Side-chain preferences of a helical minibinder against a Thermoproteota helix-turn-helix protein

A glutamate stands out at the edge of a long strip of alanine, valine and leucine on the target, a helix-turn-helix type 11 domain-containing protein from Thermoproteota. The starting design, a 94-residue minibinder, covers this strip with two helices. No binding is measured here: the structures, and the effect of every mutation, come from a computational model's assessment of the interface.

Target sequence: MLNEKDTHKVDIEERLERLEILLEKVLERISRLERILALNNDETARIASQLVVALALPAIEALEAARRVVAVTSSLEDPVSRSIVEVLADCEPLSISEITRRLRKLRGHASRTTVRKRLQILEKRGIVANIGTTARPLYTLTICIREDGEQNYE

Starting design: MSRRERRERRRREVLDEFFSEARDLGRRIRRKNREVARRRGEVAEAFSDGDFDEEDLERAIRELLEALEELADLILELFSVGEDTFEILRSLRR

Predicted starting complex, target first:
Amino acid sequence: MLNEKDTHKVDIEERLERLEILLEKVLERISRLERILALNNDETARIASQLVVALALPAIEALEAARRVVAVTSSLEDPVSRSIVEVLADCEPLSISEITRRLRKLRGHASRTTVRKRLQILEKRGIVANIGTTARPLYTLTICIREDGEQNYE
Amino acid sequence: MSRRERRERRRREVLDEFFSEARDLGRRIRRKNREVARRRGEVAEAFSDGDFDEEDLERAIRELLEALEELADLILELFSVGEDTFEILRSLRR
């Protein structure tokens, strides 16, 4: 028998699993609609398909960003590390200075030194990656890199 | 009324129904997306709150996940409307 705390963790994990299944369905269905656009055999059907895609894409992007926050922070207990994940969850690569600035807005306080140290720890754990240079680092979540590589379409 | 005229009338009716449904779903998706943004912000505030409370964070995450499931369902409903419409339009071109 699970206590109340364990029951909440199981419920969150179950909801995340259902969300992953729903997202997989969403991505499969948008691929189908993209084929309809490519066929170009009926201008009216093509315009209607474009409308459906245009209505859905911003929502899909927001869904994916929020999913990344929940999925990645579930393994993190440190509040600074969780906040760094939130700042990076839209998959926009950021410099240490940019991350620090956004953390100040989010937390009210952040130092560049603390952020740098935390990023090094997260990099060792495989959670973030430097896709810039050593002299001018740009950090992103590793899940963003994997998802970009998995989407081999234009 | 000729057979061609009945098919053109039916095509117009199908498209009118599609745009009405797509407009309604689009408004509902936009509204839910704004809720998702708000709930994501509430989760992020729970990360950075000086008075961190794990129960509050878990509640915020659960509410965000629920909103995300609802958003995904609305998107799937929109795709179903589109696919049903395209199938009917395809059959009326033959």
């Amino acid at each position: 028998m699970l206590n109340e705390k364990d029951t909440h963790k199981v419920d969150i994990e179950e909801r995340l699993e259902r969300l992953e299944i729903l997202l997989e369905k969403v991505l499969e269905r948008i691929s189908r609609l993209e084929r309809i656009l490519a066929l170009n055999n009926d201008e009216t059907a093509r315009i209607a398909s474009q409308l459906v895609v245009a209505l859905a894409l911003p929502a899909i992007e927001a869904l994916e960003a929020a999913r990344r926050v929940v999925a990645v922070t579930s393994s993190l207990e440190d509040p600074v590390s969780r906040s760094i994940v939130e700042v990076l969850a839209d998959c926009e690569p950021l410099s240490i200075s940019e991350i620090t600035r956004r953390l100040r807005k989010l937390r009210g306080h952040a130092s560049r030194t603390t952020v740098r140290k935390r990023l090094q720890i997260l990099e060792k754990r495989g959670i973030v990656a430097n896709i810039g240079t050593t002299a001018r680092p740009l950090y992103t979540l590793t899940i963003c890199i994997r998802e970009d590589g998995e989407q081999n379409y234009e | 009324m000729s057979r061609r005229e009945r098919r053109e009338r039916r095509r117009r009716e199908v498209l009118d129904e599609f745009f009405s449904e797509a407009r309604d779903l689009g408004r509902r998706i936009r509204r839910k997306n704004r809720e998702v943004a708000r709930r994501r912000g509430e989760v992020a505030e729970a990360f950075s709150d000086g008075d961190f409370d794990e129960e509050d964070l878990e509640r915020a995450i659960r509410e965000l996940l629920e909103a995300l499931e609802e958003l995904a369902d609305l998107i799937l409903e929109l795709f179903s409307v589109g696919e049903d419409t395209f199938e009917i339009l395809r059959s009326l071109r033959r």

That glutamate, target E86, meets R40, A44 and F47 of the binder's first helix. The second helix runs along the target from K5 to I36. Each round mutates the parent sequence, the best design so far, and is compared with it.

Round 1 introduces F47M and F86V, which are predicted to be deleterious. Near the end of the first helix, methionine keeps the ring's contacts with target T73, R82 and E86 but misses V69. Late in the second helix, valine exchanges target L33, I36, A48 and S49 for A45. Either loss of packing could be responsible, and the parent sequence stays.

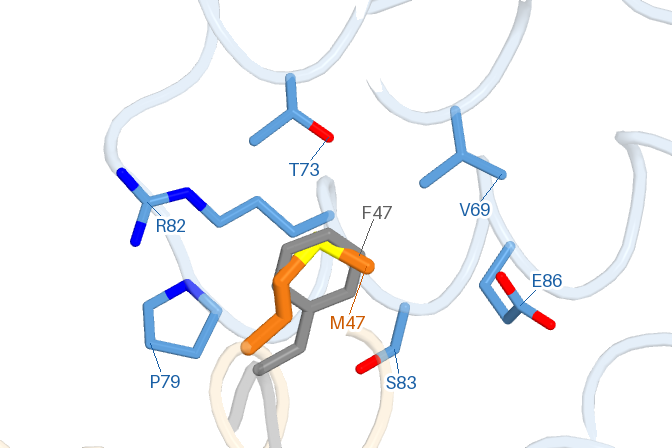
F47M beside target V69, T73, R82 and E86, with the old side chain gray, the new one orange and target residues blue. These views use one predicted model apiece and draw its polar contacts as dashes; the text goes by what most predictions agree on, which may be fewer bonds.

Round 2 pairs R11E with F47I, and predicted binding is weaker. Reversing the charge at binder position 11 removes the salt bridge to target D42. Isoleucine at 47 retains only target R82, suggesting that a short, branched side chain cannot span the surface the ring covers. Neither mutation is kept.

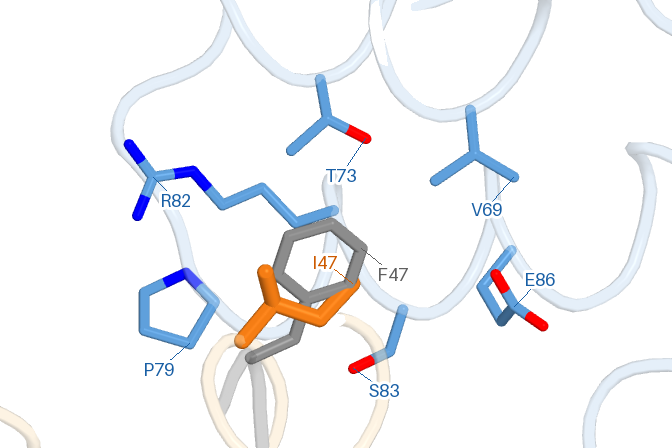
F47I with target V69, T73, R82 and E86.

In round 3, N33D, V36L and R62K are predicted to diminish binding sharply. Aspartate loosens the first helix's contact with target A59 and puts a charge beside apolar surface, which may be costly. Leucine packs against target A62 and A66, and lysine forms a salt bridge with target D11. Despite these gains, binder R40 loses its bridge to target D90, and the set is discarded.

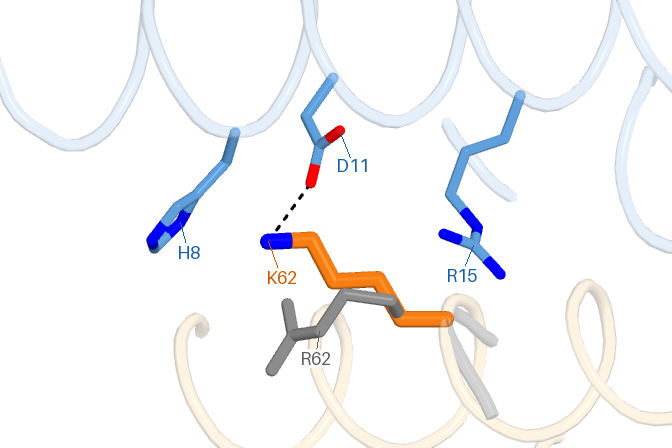
R62K with target H8, D11 and R15.

With R40M and E83T in round 4, predicted binding is much weaker. Binder R40 forms salt bridges with target E86 and D90 and a hydrogen bond to the E86 backbone, whereas methionine preserves only the packing on target A66. Threonine at 83 touches target I36 but gives up the bridges to R29 and R32. Losing charge pairs at both ends of the site plausibly explains the drop.

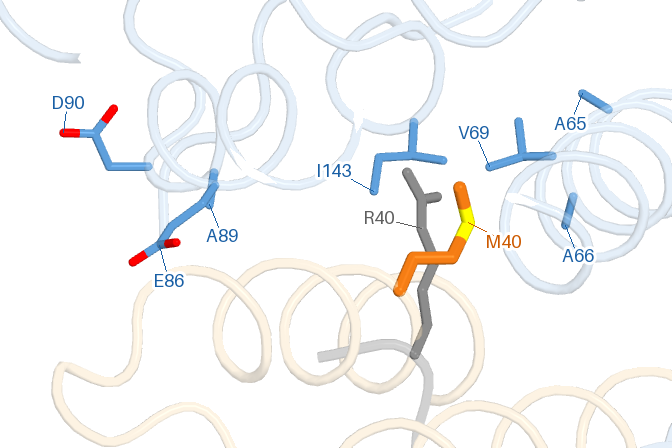
R40M with target A66, E86 and D90.

The round 5 mutations, F52A and E54D, are predicted to be neutral. Binder F52, in the connecting loop, only grazes target R82, so alanine sacrifices little. Aspartate at the start of the second helix preserves the salt bridge to target K5. The parent sequence is retained.

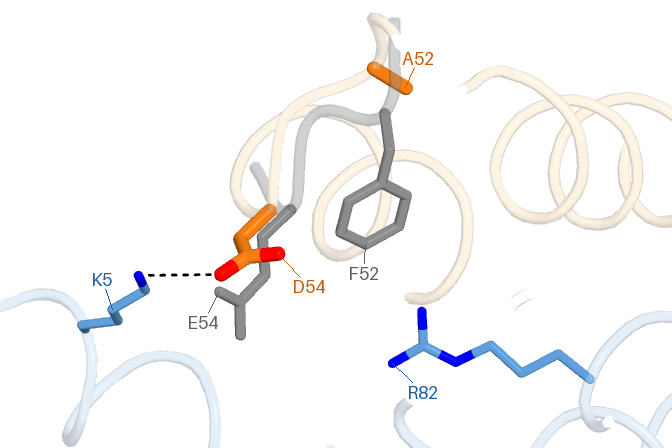
E54D and F52A with target K5 and R82.

Round 6 combines S48L, E58M and F86M, which are predicted to be strongly deleterious. Leucine reaches target A89, and methionine at 58 adds target K9 to the existing I12 contact. Methionine at 86 leaves the ring's site for target T44 and I47. The whole binder shifts, with its R11 pairing with target E43 instead of D42, so the new contacts may reflect a poorer overall fit.

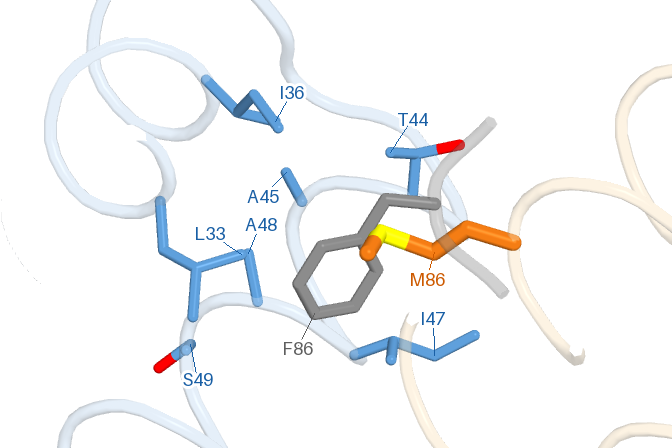
F86M with target L33, I36, T44, I47 and A48.

Round 7 tests F47W and E58D, and predicted binding falls steeply. Tryptophan still covers target V69, T73 and R82 but loses E86, while the shorter aspartate rests on target H8 instead of I12. These modest changes do not readily explain so large an effect. The parent sequence stands.

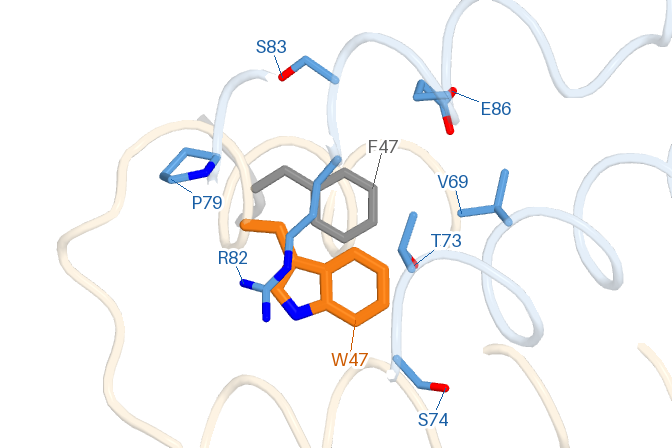
F47W with target V69, T73, R82 and E86.

A72L and F86L, in round 8, are predicted to diminish binding greatly. The model cannot place this binder reliably, leaving no new contacts to interpret. Binder A72 lies against target L22 in the middle of the second helix, where leucine could cause crowding, but removal of the ring at 86 may also matter.

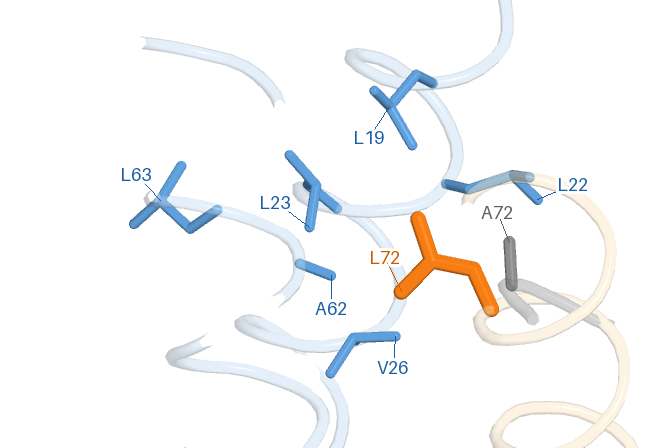
A72L with target L19, L22 and L63.

Round 9 brings E58W, L65K and L68S, and predicted binding is far weaker. Tryptophan leaves target I12 for S74. Lysine hydrogen-bonds to the backbone of target R15 but loses the leucine's packing on I12 and V70, while serine keeps target L19 and loses L63 and A66. Both leucines fill a hydrophobic groove between target helices, where polar replacements are probably expensive to bury.

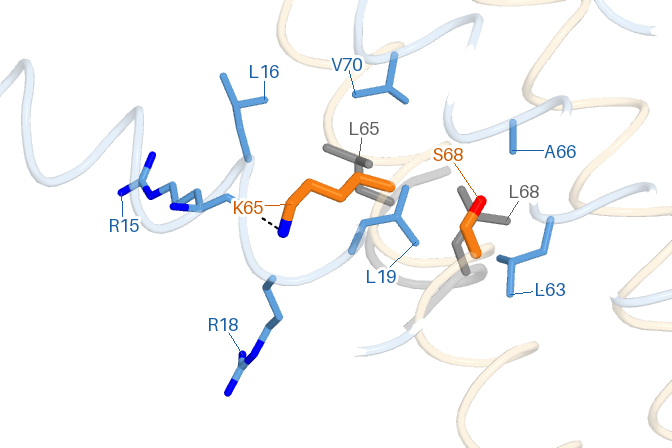
L65K and L68S with target R15, L16, L19, L63, A66 and V70.

In round 10, F52L and A72S are predicted to be markedly deleterious. The loop leucine makes no lasting target contact, and serine still sits against target L22. Farther away, binder R40 loses its bonds to target D90 and the E86 backbone. A hydroxyl may suit the apolar site poorly, although the local contacts offer little explanation.

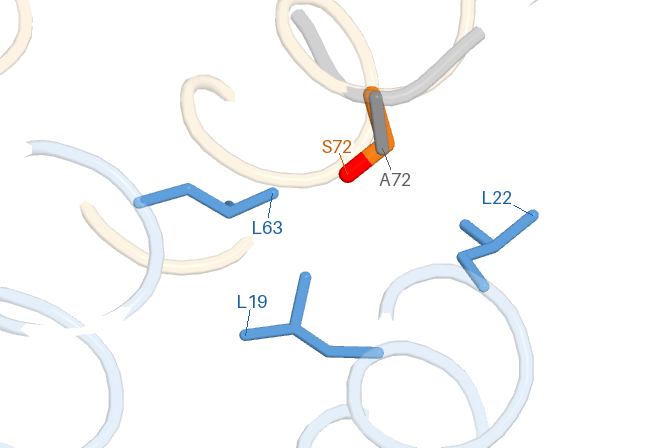
A72S with target L19, L22 and L63.

Round 11 applies I29G and F52R, with much weaker predicted binding. Binder I29 only brushes target L55 and A59, and neither new residue holds a target contact. Binder N33 nevertheless leaves target A59, and binder R40 loses the same bonds as in the preceding round. Glycine may destabilize the first helix and so disturb its neighbours.

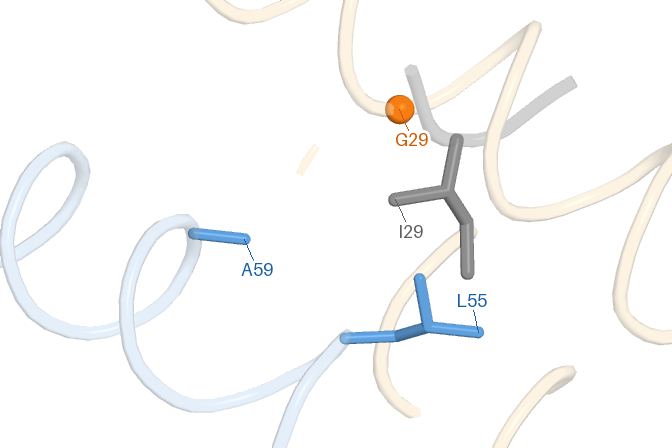
I29G with target L55 and A59.

The mutations of round 12 are R40L, E66Q and I75V, and they are predicted to diminish binding substantially. Leucine packs on target A66 and V69 but cannot pair with E86 or D90. Glutamine, like the glutamate it replaces, hardly reaches target R15. Valine keeps target V26 but falls short of A59 and I60, probably leaving the groove underfilled.

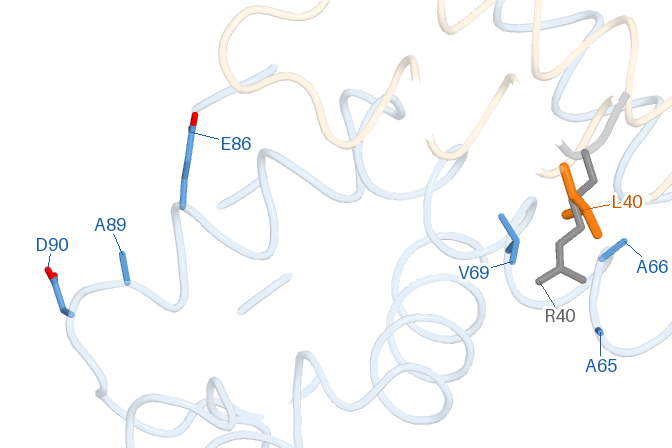
R40L with target A66, V69, E86 and D90.

For F52M, L64R and F79L in round 13, predicted binding is considerably weaker. The loop methionine finds no stable partner. Arginine at 64 forms a salt bridge with target E86 as binder R40 loses its packing there, suggesting competition for one acid. Leucine at 79 fills less of the ring's hydrophobic pocket, losing target L33 and A56.

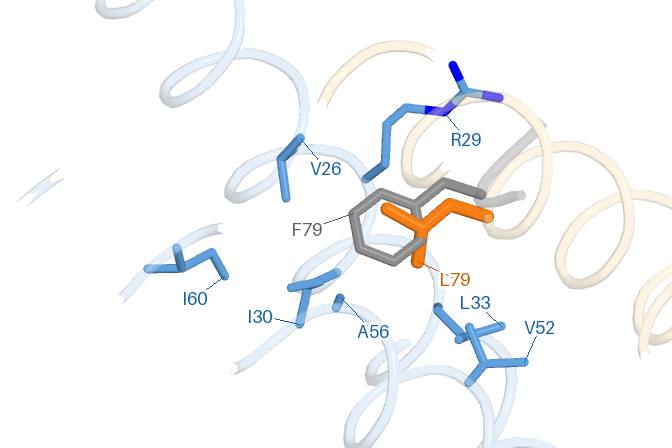
F79L with target V26, R29, I30, L33, V52 and A56.

Round 14 introduces R40H, L57W and L76D, a set predicted to be highly deleterious. Histidine hydrogen-bonds to target E86 but lacks the arginine's salt bridges. Tryptophan gains packing on target T73, S74 and R82, and aspartate trades target V26 for bridges to K25 and R29. These additions apparently fail to offset the losses, which include binder E69's packing on target L22.

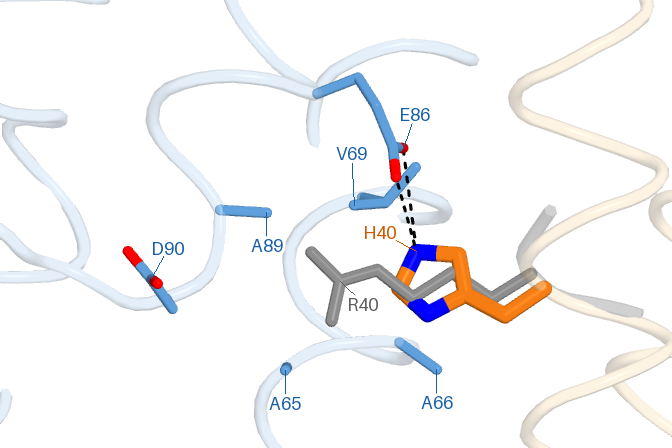
R40H with target A66, E86 and D90.

In round 15, R11H and V36M are predicted to weaken binding severely. Histidine rests on target T44 in place of the salt bridge to D42, and methionine packs on target A62, which valine only skims. As in round 2, the lost bridge is a possible cause, though it is not tested alone. The parent sequence is still the starting design.

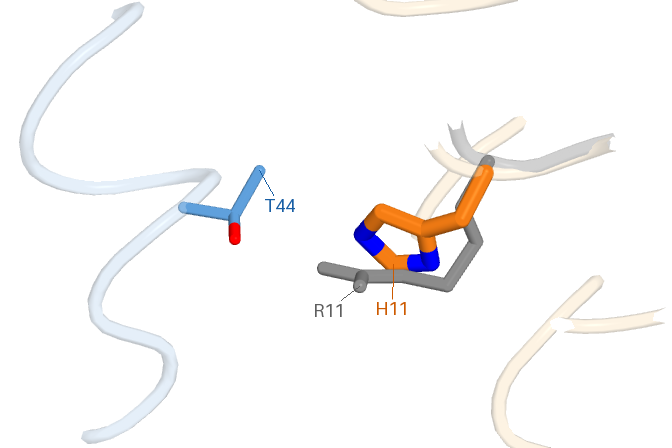
R11H with target T44, the old binder laid onto the new pose.

Round 16 pairs S48A with F86V, and the combination is predicted to be beneficial. Alanine, near the end of the first helix, packs against target R107, which serine scarcely touches. Valine again exchanges the ring's broad contacts for target A45. Since F86V also appears in round 1, the different outcomes point to its partner mutations, and valine itself may be merely tolerated. This variant becomes the parent sequence.

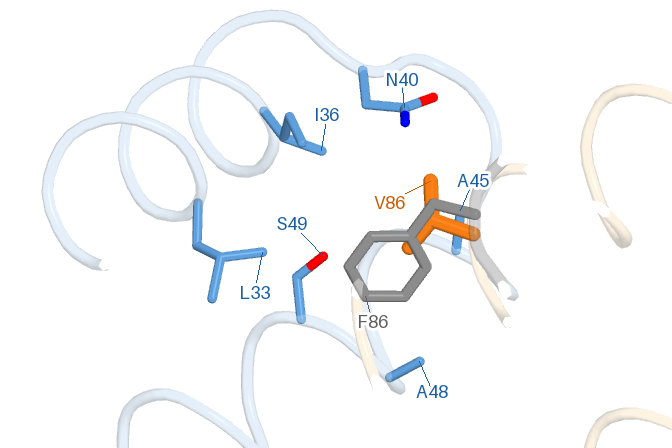
F86V with target L33, I36, A45, A48 and S49.

Round 17 adds L15F, R62I and R90I, which are predicted to boost binding. Phenylalanine extends the first helix's packing from target T44 to I47 and A48. Isoleucine at 62 adds target H8 and R15 to the I12 contact, and binder E66 now forms a salt bridge with R15, perhaps helped by removal of a nearby positive charge. Isoleucine at 90 settles against target N40. All three are carried forward, with their separate contributions unresolved.

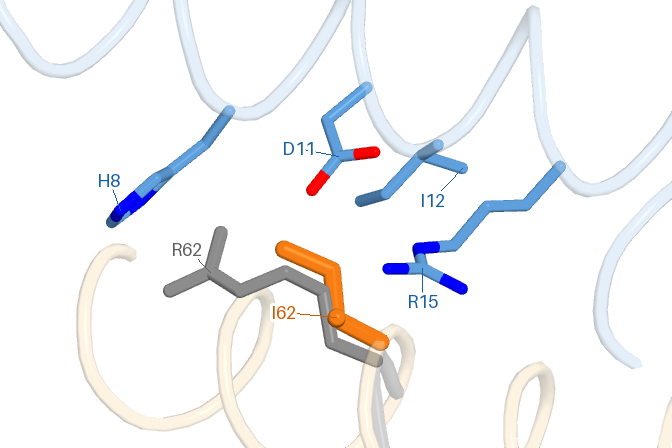
R62I with target H8, I12 and R15.

Round 18 makes A72L, F79M and S80E, and predicted binding is weaker. Leucine reaches target L19 and L63 as well as L22. Methionine gains target V26 but loses L33, V52 and A56, while glutamate remains only loosely near target R29. Binder R40 also loses its bridge to target D90. An underfilled pocket at 79 or extra bulk at 72 could be responsible, and the parent sequence is kept.

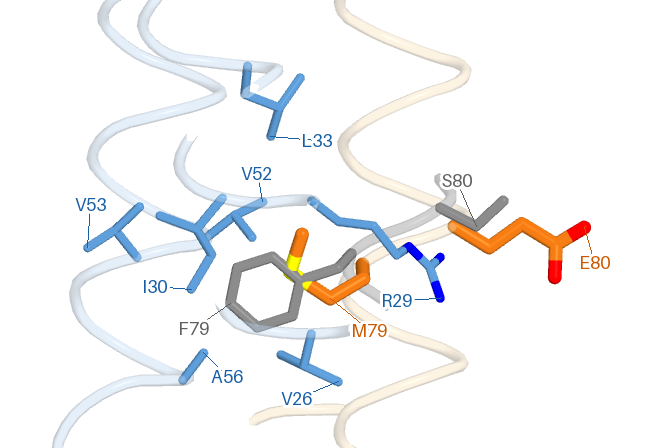
F79M and S80E with target V26, R29, L33, V52 and A56.

The best design overall is that of round 17, carrying L15F, S48A, R62I, F86V and R90I. Its interface is modelled with confidence, and its predicted binding is stronger than that of the starting design.

Final design: MSRRERRERRRREVFDEFFSEARDLGRRIRRKNREVARRRGEVAEAFADGDFDEEDLERAIIELLEALEELADLILELFSVGEDTVEILISLRR

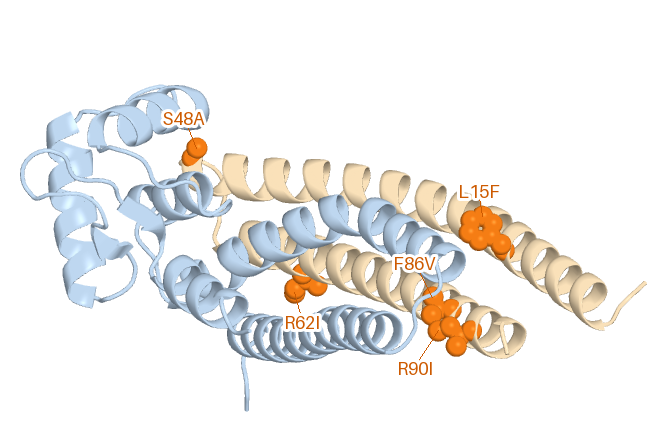
The final complex, with the target pale blue, the binder pale orange and side chains that differ from the start as orange spheres.

Because mutations are always combined, the preferences at individual positions are inferences. The predictions favor a continuous hydrophobic face, with binder L65, L68 and I75 in the target's groove, F79 in the pocket lined by target I30, L33, V52 and A56, and F47 across target V69, T73 and R82. Around this face they favor complementary charges: binder R40 against target E86 and D90, binder R11 against target D42, and binder E69 and E83 against the target's arginines.

The favored design also has alanine at binder positions 48 and 72, phenylalanine at 15, valine at 86 and isoleucine at 62 and 90, while loop position 52 appears to contribute little directly. The predictions argue against polar or smaller residues in the groove, against replacing the rings at 47 and 79, and against any added contact that comes at the expense of the R40 salt bridges.